Mutations in a minibinder against GrpE

The binder covers a helical surface of GrpE from Flavobacteriales, where leucine, isoleucine, valine and phenylalanine side chains lie among polar and charged ones. GrpE is the nucleotide exchange factor of the chaperone DnaK. The binder is a 63-residue chain that lays two helices against this surface.

Target sequence: MKIDKSNIRRKKSSSVKSKGKSTTKGNSNSAKLKKELSDEKDKYVRLFAEFENFKKRTAKERLELFKTASSDVLSSLIPILDDYDRAIKQSDNIDINDEINGLKLIFNKFIEILKSNGLSETKTLKGDVFDAEIHEAITQIPSKKPDEKGKIIDIIDKGYQLGEKIIRYPKVVVAD

Starting binder sequence: SRASRRALRKDLRRYQKIRAGFIEDADDLEGDEDEGDIMKRNLILELIDIISEFIDKAESILS

Co-folded model of the target and the binder:
């Protein structure tokens, strides 16, 4: 930042009558210091903003690197997650067996590892409006209820995402 | 229970193939200094451990 010295000389030269300081004459030195202080504060604000932008960019680059490195591995495991989801739905109506609970516990460890690596389910729910940008419709079923038309009746396969990137769209049934 | 054991044997064979593929992938990535490949290998090793735990439990159930 430039230092404005335009006012300093003139105010000082008029002080021969008295050593006393006039507000306008003393202001050239004080204004210079205030401007230098303001310039330094502006520099700190800019450096802080640049640091915050660097932190955001670095975090984004690490997530993108992880998505690139692990996307094919995680995509290949989604059919196993689908198998588990189907097994869980079937066992909800059956008495709990210790051996089946052991397998469920191991699958839960599997899911927790995937989540710790950034895998999450998409947020699609029954009753949501179908959106081809984030859903895959595998079939349409006629509905007599006009308020169901264009809405998701059922989710056949869960959608999964790695961060904000959808790696498998949810496969849904839409009311027609 | 007989249908359940048949389904478990089918799952067991499939998971054994997946683990074998992951072991090969982890071996191919060993010593790779690329940060993305290191992250990928670490994930694969964790998955091998969990898949192995499933296989061991399933074999115990089927024995």
């Amino acid at each position: 930042m430039k230092i404005d010295k335009s006012n300093i000389r003139r105010k000082k030269s008029s002080s021969v009558k008295s050593k006393g300081k006039s507000t306008t004459k003393g202001n050239s030195n004080s204004a210079k210091l205030k401007k230098e202080l303001s310039d330094e504060k502006d520099k700190y604000v800019r450096l802080f903003a640049e640091f915050e932008n660097f932190k955001k960019r670095t975090a984004k680059e690490r997530l993108e690197l992880f998505k690139t490195a692990s996307s094919d591995v995680l995509s290949s495991l989604i059919p196993i997650l689908d198998d588990y989801d189907r097994a869980i739905k079937q066992s909800d109506n059956i008495d709990i067996n210790d051996e089946i609970n052991g397998l469920k516990l191991i699958f839960n460890k599997f899911i927790e590892i995937l989540k710790s690596n950034g895998l999450s389910e998409t947020k699609t729910l029954k009753g949501d409006v179908f959106d081809a940008e984030i859903h895959e419709a595998i079939t349409q079923i006629p509905s007599k209820k006009p308020d169901e038309k264009g809405k998701i009746i059922d989710i056949i396969d869960k959608g999964y995402q790695l961060g904000e990137k959808i790696i498998r769209y949810p496969k849904v049934v839409v009311a027609d | 229970s007989r249908a359940s054991r048949r389904a478990l044997r089918k799952d067991l064979r499939r998971y054994q193939k997946i683990r074998a593929g992951f072991i090969e992938d982890a071996d191919d990535l060993e010593g790779d200094e690329d940060e993305g490949d290191i992250m990928k290998r670490n994930l694969i090793l964790e998955l091998i451990d969990i898949i192995s735990e499933f296989i061991d439990k399933a074999e115990s159930i089927l024995s």

At the start, the binder's first helix rests Tyr15, Ile18 and Phe22 against target Val73, Leu77, Ile80 and Phe107, while its Arg14 forms a salt bridge with target Asp83. The second helix runs from Met39, on target Phe66, to Ile61, on target Glu99 and Leu103. In what follows, residues numbered up to 61 belong to the binder and those from 62 upward belong to GrpE.

Every structure and every effect on binding described here is computed, not measured. Each variant is made from the best design so far, called the working design, and compared with it.

1. Q: What does G36N do in the binder's second helix? A: It is predicted to be neutral. Gly36 only grazes target Leu65 and Ala69, whereas asparagine has a side chain to rest on Leu65. Elsewhere, binder Arg14 comes close to another positive charge, target Arg86. The small gain in packing may be offset by that repulsion, or both may matter little. The starting sequence remains the working design.

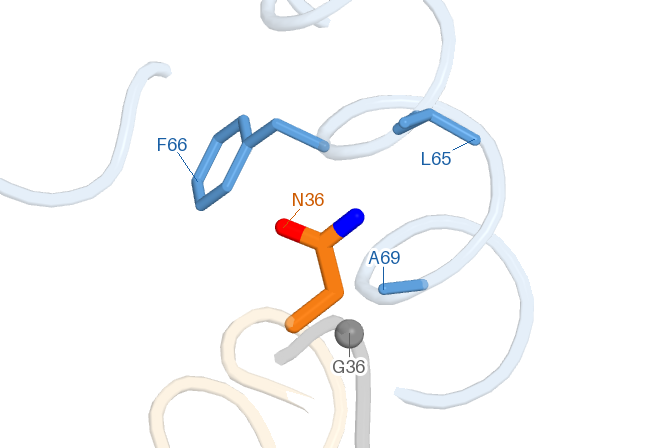
G36N beside target Leu65, Phe66 and Ala69, with the old residue in gray, the new side chain in orange and the target's residues in blue. Each close-up shows one of several predicted models, with close polar atoms joined by dashes; some don't hold up in repeat predictions, and the text doesn't count them.

2. Q: How does D11V, in the first helix, fare? A: The modelled interface improves greatly. Asp11 sits near target Asp83, placing two negative charges together. Valine is uncharged and makes no consistent target contact in this model, so relief of repulsion is the likely reason. The second helix also gains packing, with Met39 on target Arg62, Leu43 on Ser70 and Ile50 on Ile106. D11V is carried forward.

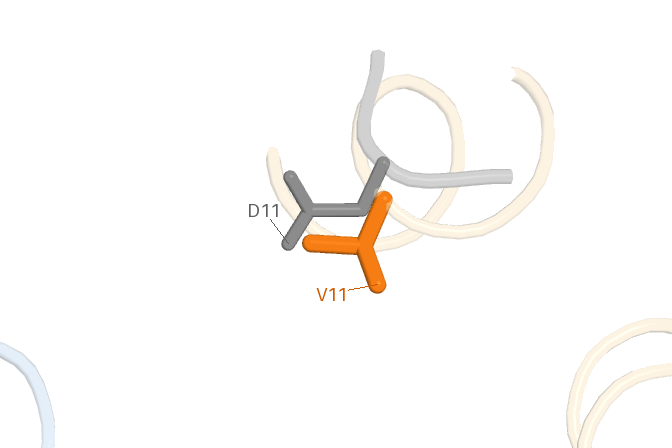
D11V, with no target residue near enough to be drawn.

3. Q: What follows from S4F, near the binder's N terminus? A: This mutation is predicted to be beneficial. Ser4 has no lasting contact with GrpE, but the phenylalanine ring lies against target Ala87, Gln90, Ser91, Ile94 and Ile100. A large nonpolar group probably helps by covering surface that serine cannot reach. Binder Ala7 also meets Ala87 and Lys10 forms a salt bridge with Asp83, although the recent Met39 and Ile50 contacts are lost. S4F joins the working design.

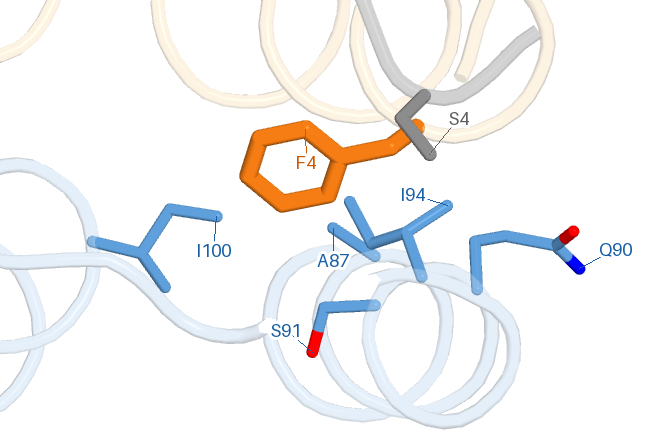
S4F among target Ala87, Gln90, Ser91, Ile94 and Ile100, with the old binder superimposed on the new pose.

4. Q: What happens with F4Y/L43E, one mutation in each helix? A: The variant scores far below the working design and is dropped. It cannot be placed reliably on the target, so its contacts are unknown. Beforehand, Phe4 covers the patch around target Ala87, and Leu43 lies on Ser70 and Val73. Burying a glutamate's charge beside valine could be costly, but this pair alone cannot separate that effect from the hydroxyl added at position 4.

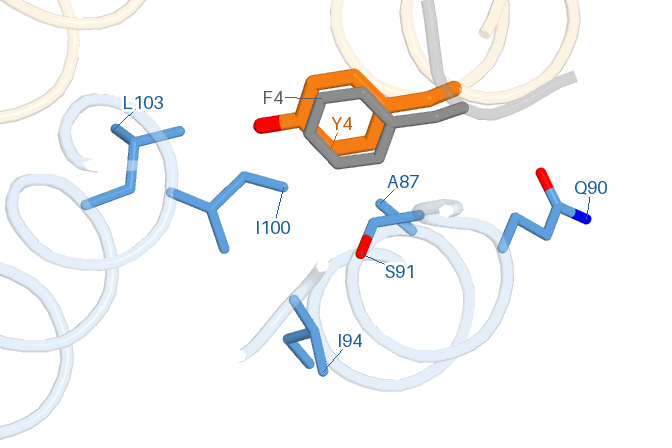
F4Y with target Ala87, Gln90, Ser91, Ile94, Ile100 and Leu103.

5. Q: F4L/Y15V replaces two aromatic residues of the first helix. What is the result? A: The pair is predicted to be neutral and is not kept. Leu4 still reaches target Ser91 and Ile100 and adds Asp95, while giving up the ring's other partners. Val15 retains Tyr15's contact with Ile80 but not with Phe110, and binder Lys10 loses its salt bridge. The smaller nonpolar residues seem to preserve enough packing, perhaps helped by a new contact between binder Ile61 and target Ile100.

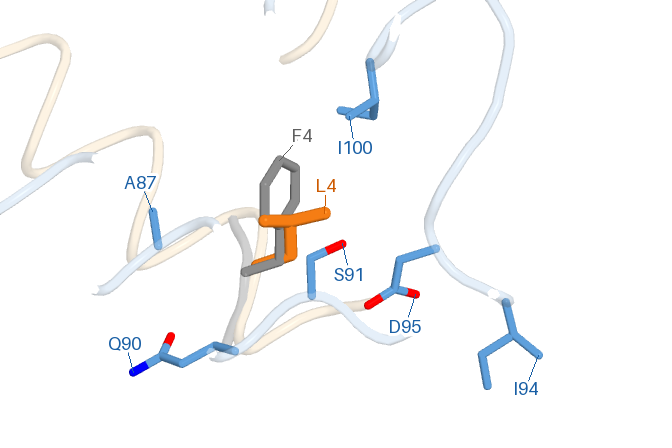
F4L with target Ala87, Gln90, Ser91, Ile94, Asp95 and Ile100.

6. Q: How does the first helix respond to A3E/A7Q? A: The modelled interface deteriorates, so both alanines stay. Ala3 fits against target Gln90 and Ala7 against Ala87, while their longer, polar replacements merely brush Gln90. Binder Phe4 also loses contact with Ala87 and Gln90. Small side chains may let this end of the helix lie close to GrpE, though neither mutation is tested alone.

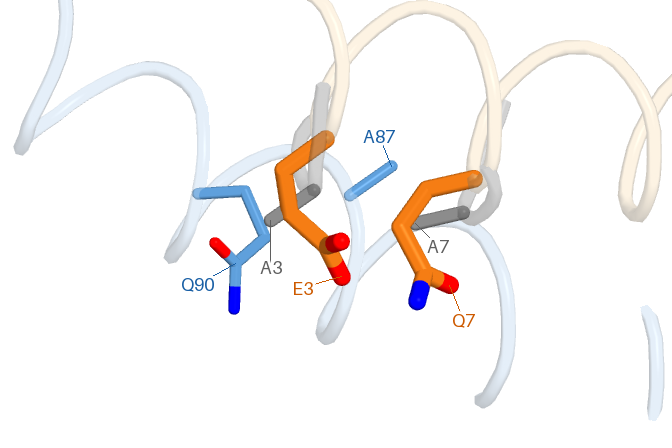
A3E/A7Q beside target Ala87 and Gln90.

7. Q: What is the effect of F4L/F54L? A: It is predicted to be strongly deleterious and is not retained. Leu4 keeps only a glancing contact with target Ile100. In the second helix, Leu54 holds on to Ile106 and Phe107 but no longer reaches Tyr84 or Leu103. Binder Ala7, Leu8 and Lys10 lose packing too. Since Leu4 is tolerated in variant 5, the cost may come from position 54 or from shrinking both rings at once.

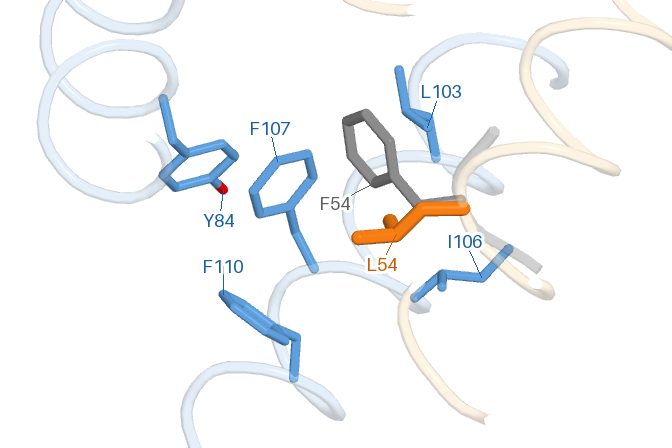
F54L among target Tyr84, Leu103, Ile106, Phe107 and Phe110.

8. Q: Where does F22L, farther along the first helix, rank? A: It scores below the working design. Phe22 sits against target Val73 and Leu77, which leucine only just reaches. Binder Lys10 also loses its salt bridge with Asp83, and Arg14 its packing on Ile80. Both side chains are hydrophobic, so the ring's size and shape probably make the difference. Phe22 stays.

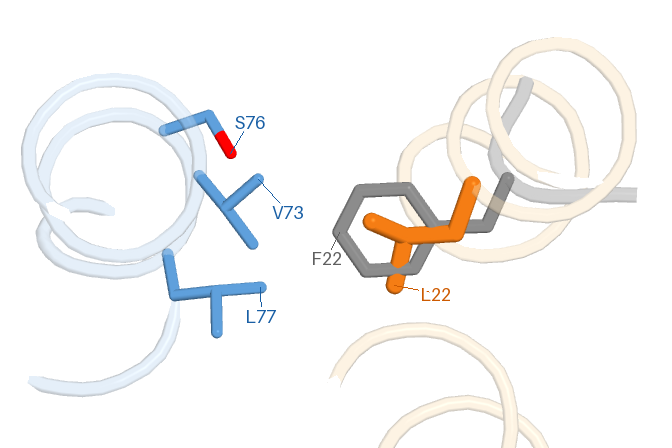
F22L beside target Val73, Ser76 and Leu77.

9. Q: What does I18K/F54L do? A: The modelled interface improves, and both mutations are carried forward. Lys18 keeps Ile18's packing on target Leu77 and Ile80 and adds hydrogen bonds to the side chain and backbone of Ser76. Lysine's long hydrocarbon stem and polar tip plausibly suit this mixed surface. Leu54 trades Tyr84 and Leu103 for Phe110 while retaining Ile106 and Phe107. Binder Tyr15 gains a hydrogen bond to the Ile80 backbone, and Lys10 loses its salt bridge. Neither mutation can take sole credit, but Leu54 is evidently acceptable alongside Phe4 and Lys18.

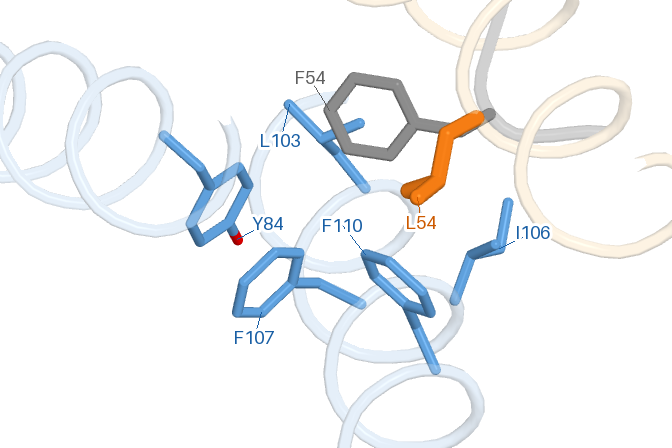
F54L with target Tyr84, Leu103, Ile106, Phe107 and Phe110.

10. Q: E46L/K57I exchanges two charged residues of the second helix for nonpolar ones. How does it fare? A: It scores far below the working design and is set aside. Glu46 lies against target Ile113, and Lys57 stretches across Glu99, Gly102, Leu103 and Ile106. The variant has no dependable pose, so no new contacts can explain the result. The original residues may serve by packing with their stems while their charged tips face water, but either mutation could be responsible.

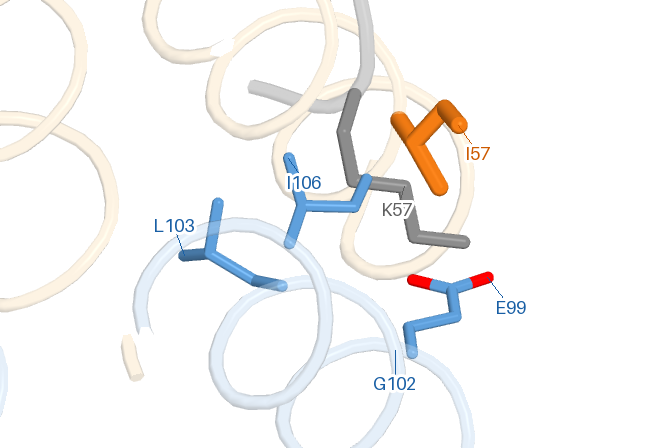
K57I near target Glu99, Gly102, Leu103 and Ile106, with the variant superimposed on the earlier design's pose.

11. Q: What comes of K40A in the second helix? A: The modelled interface holds about level. Lys40 rests on target Ala69 and Val73, whereas alanine only skims Ala69. Elsewhere, binder Lys57 gains a salt bridge with Glu99. The packing at position 40 appears to be dispensable or easily compensated. The working design is unchanged.

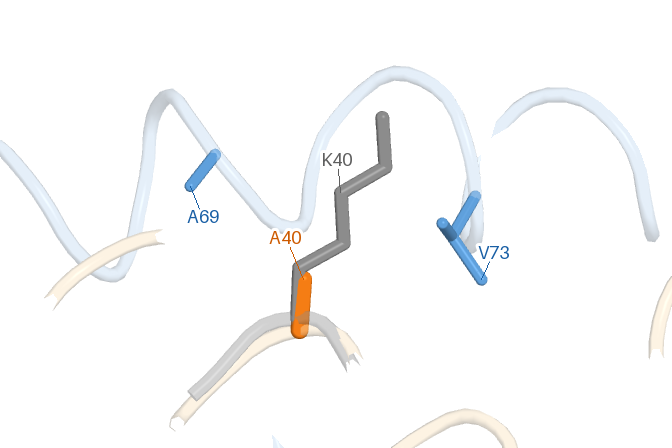
K40A beside target Ala69 and Val73.

12. Q: What is predicted for E53D, also in the second helix? A: The mutation is predicted to be neutral. Glu53 forms a salt bridge with target Lys109. Aspartate, shorter by one methylene group, loses that bridge and makes only faint contact with Ile106. The direct pairing therefore seems unnecessary, at least while the position remains acidic. Glu53 is retained.

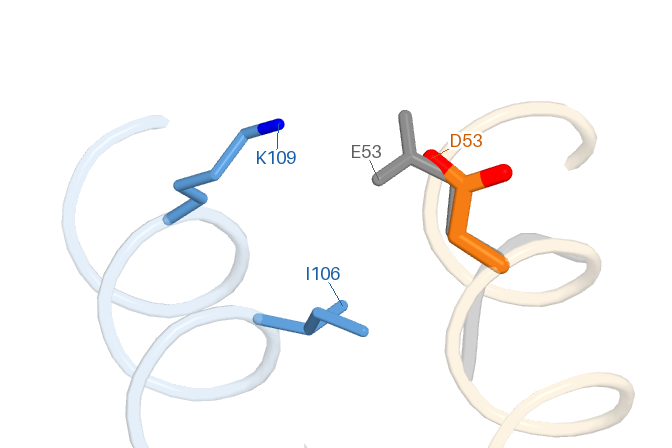
E53D near target Ile106 and Lys109.

13. Q: How does R14T/M39Y compare with the working design? A: It scores about the same and is not adopted. Thr14 replaces arginine's salt bridge to target Asp83 with a hydrogen bond, and binder Lys10 takes over the charge pairing. Tyr39 rests on Phe66, as methionine does, and adds a hydrogen bond to Asn117, while binder Glu35 loses its packing on Arg62. These gains and losses may balance, or each may be small.

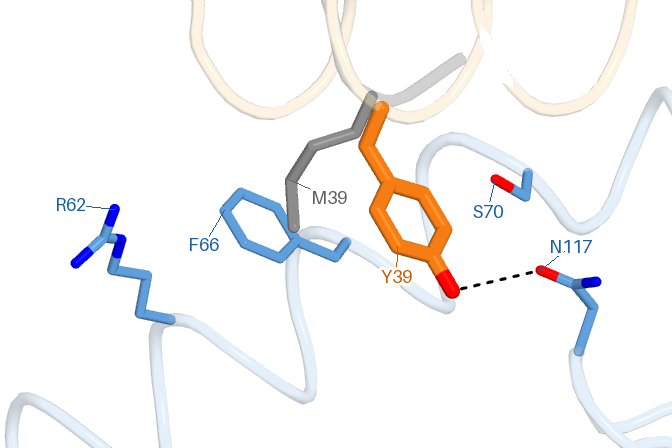
M39Y with target Arg62, Phe66, Ser70 and Asn117.

14. Q: What happens when K40Y puts a ring at position 40? A: The predicted effect is neutral. Tyrosine keeps lysine's contacts with target Ala69 and Val73 and extends to Phe66 and Ser70, while binder Leu43 loses touch with Leu74. Together with K40A, this suggests that the amount of surface covered from this position matters little. Lys40 stays.

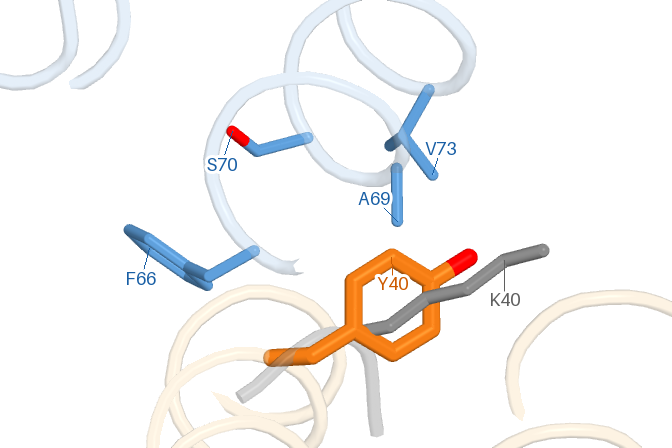
K40Y among target Phe66, Ala69, Ser70 and Val73.

15. Q: What is the outcome of E53L? A: The modelled interface deteriorates sharply, and the variant is discarded. Leu53 cannot form the salt bridge with target Lys109 and scarcely meets Ile106. The whole binder shifts, moving Phe4 from Ala87, Gln90 and Ser91 onto Ile80, Asp83 and Tyr84. Because E53D loses the same bridge without penalty, the likelier cause is the loss of negative charge or polarity here, which may help to set the binder's position.

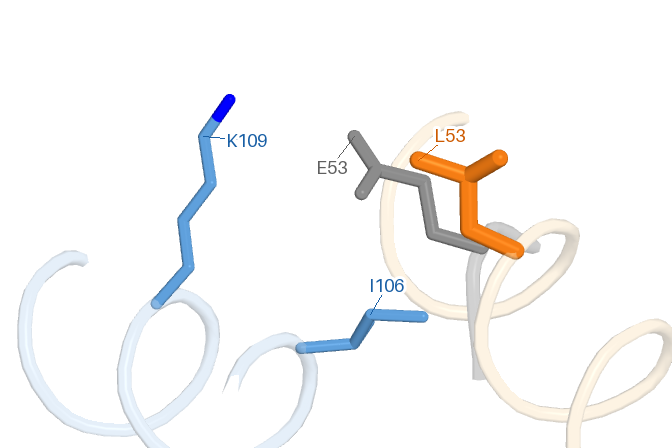
E53L near target Ile106 and Lys109.

16. Q: What does F4Y do on its own? A: It scores level with the working design, which keeps Phe4. Tyrosine covers the same target residues, Ala87, Gln90, Ser91 and Ile100, and also reaches Ile94. The extra hydroxyl thus appears to be tolerated. This points to L43E as the probable cause of the drop in variant 4, although the working design has changed since then.

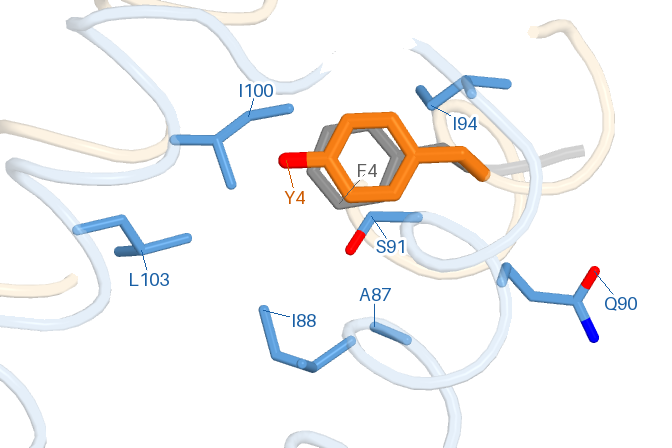
F4Y among target Ala87, Gln90, Ser91, Ile94, Ile100 and their neighbours.

17. Q: How does M39A affect the design? A: It is predicted to be neutral. Met39 lies against target Phe66, while alanine makes no persistent contact with GrpE. No new contact appears in compensation, which suggests that this packing contributes little. The mutation is not carried forward.

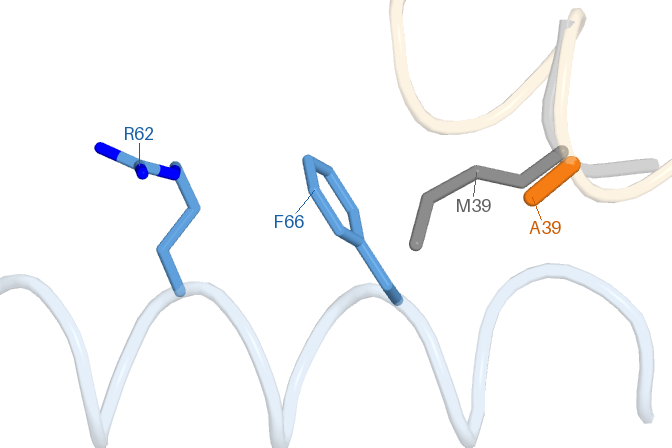
M39A beside target Arg62 and Phe66.

18. Q: What results from M39G/I50Y, both in the second helix? A: The modelled interface neither improves nor deteriorates appreciably, so the working design stands. Gly39 only grazes target Phe66. Tyr50 covers Lys109, Phe110 and Ile113 just as isoleucine does, and binder Ile51 and Glu53 gain contacts with Phe110 and Ile106, respectively. Position 50 seems to have room for a ring, with no evident advantage in this pairing.

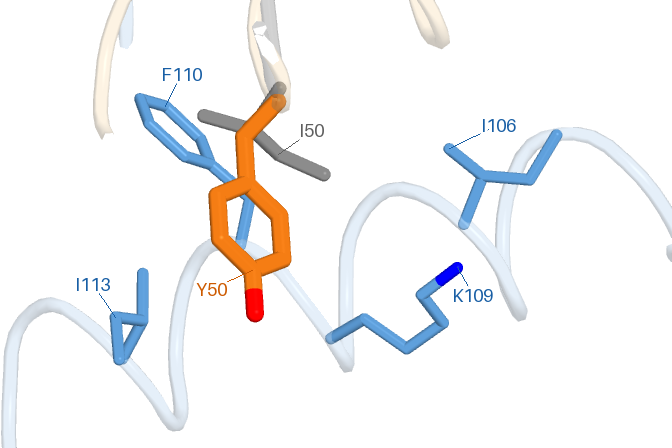
I50Y with target Ile106, Lys109, Phe110 and Ile113.

The best design overall is variant 9, which carries S4F/D11V/I18K/F54L. It scores far above the starting design, and its interface is predicted with confidence.

Final binder sequence: SRAFRRALRKVLRRYQKKRAGFIEDADDLEGDEDEGDIMKRNLILELIDIISELIDKAESILS

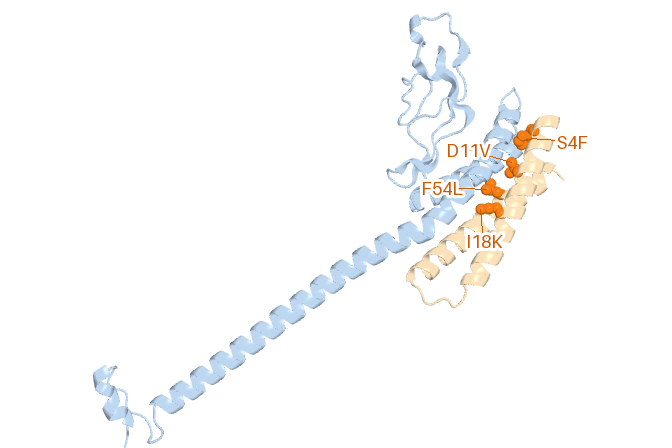
The whole final complex, with GrpE in pale blue, the binder in pale orange and the side chains that differ from the start as orange spheres.

On the binder's first helix, the predictions favor a ring at each end of the contact surface: phenylalanine or tyrosine at position 4 for the patch around target Ala87 and Ile100, and phenylalanine at 22 for Val73 and Leu77. Between them, they favor an uncharged residue such as valine at 11, beside target Asp83. Alanines at 3 and 7 are preferred to the longer polar pair tried. Lysine at 18, tested only together with Leu54, combines packing with hydrogen bonds to target Ser76.

On the second helix, nonpolar residues at 43, 47, 50 and 54 cover the target's hydrophobic stretch, including Leu74, Leu77, Phe107, Phe110 and Ile113. An acidic residue is favored at 53, near target Lys109. Positions 36, 39 and 40 accept the replacements tried with little predicted effect on binding.

The predictions argue against a negative charge at 11 and probably at 43, against leucine at 22 or 53, against shrinking 4 and 54 together, and against making 46 and 57 both nonpolar. They favor a binder that covers GrpE's nonpolar surface closely and keeps compatible polar and charged groups along its edges.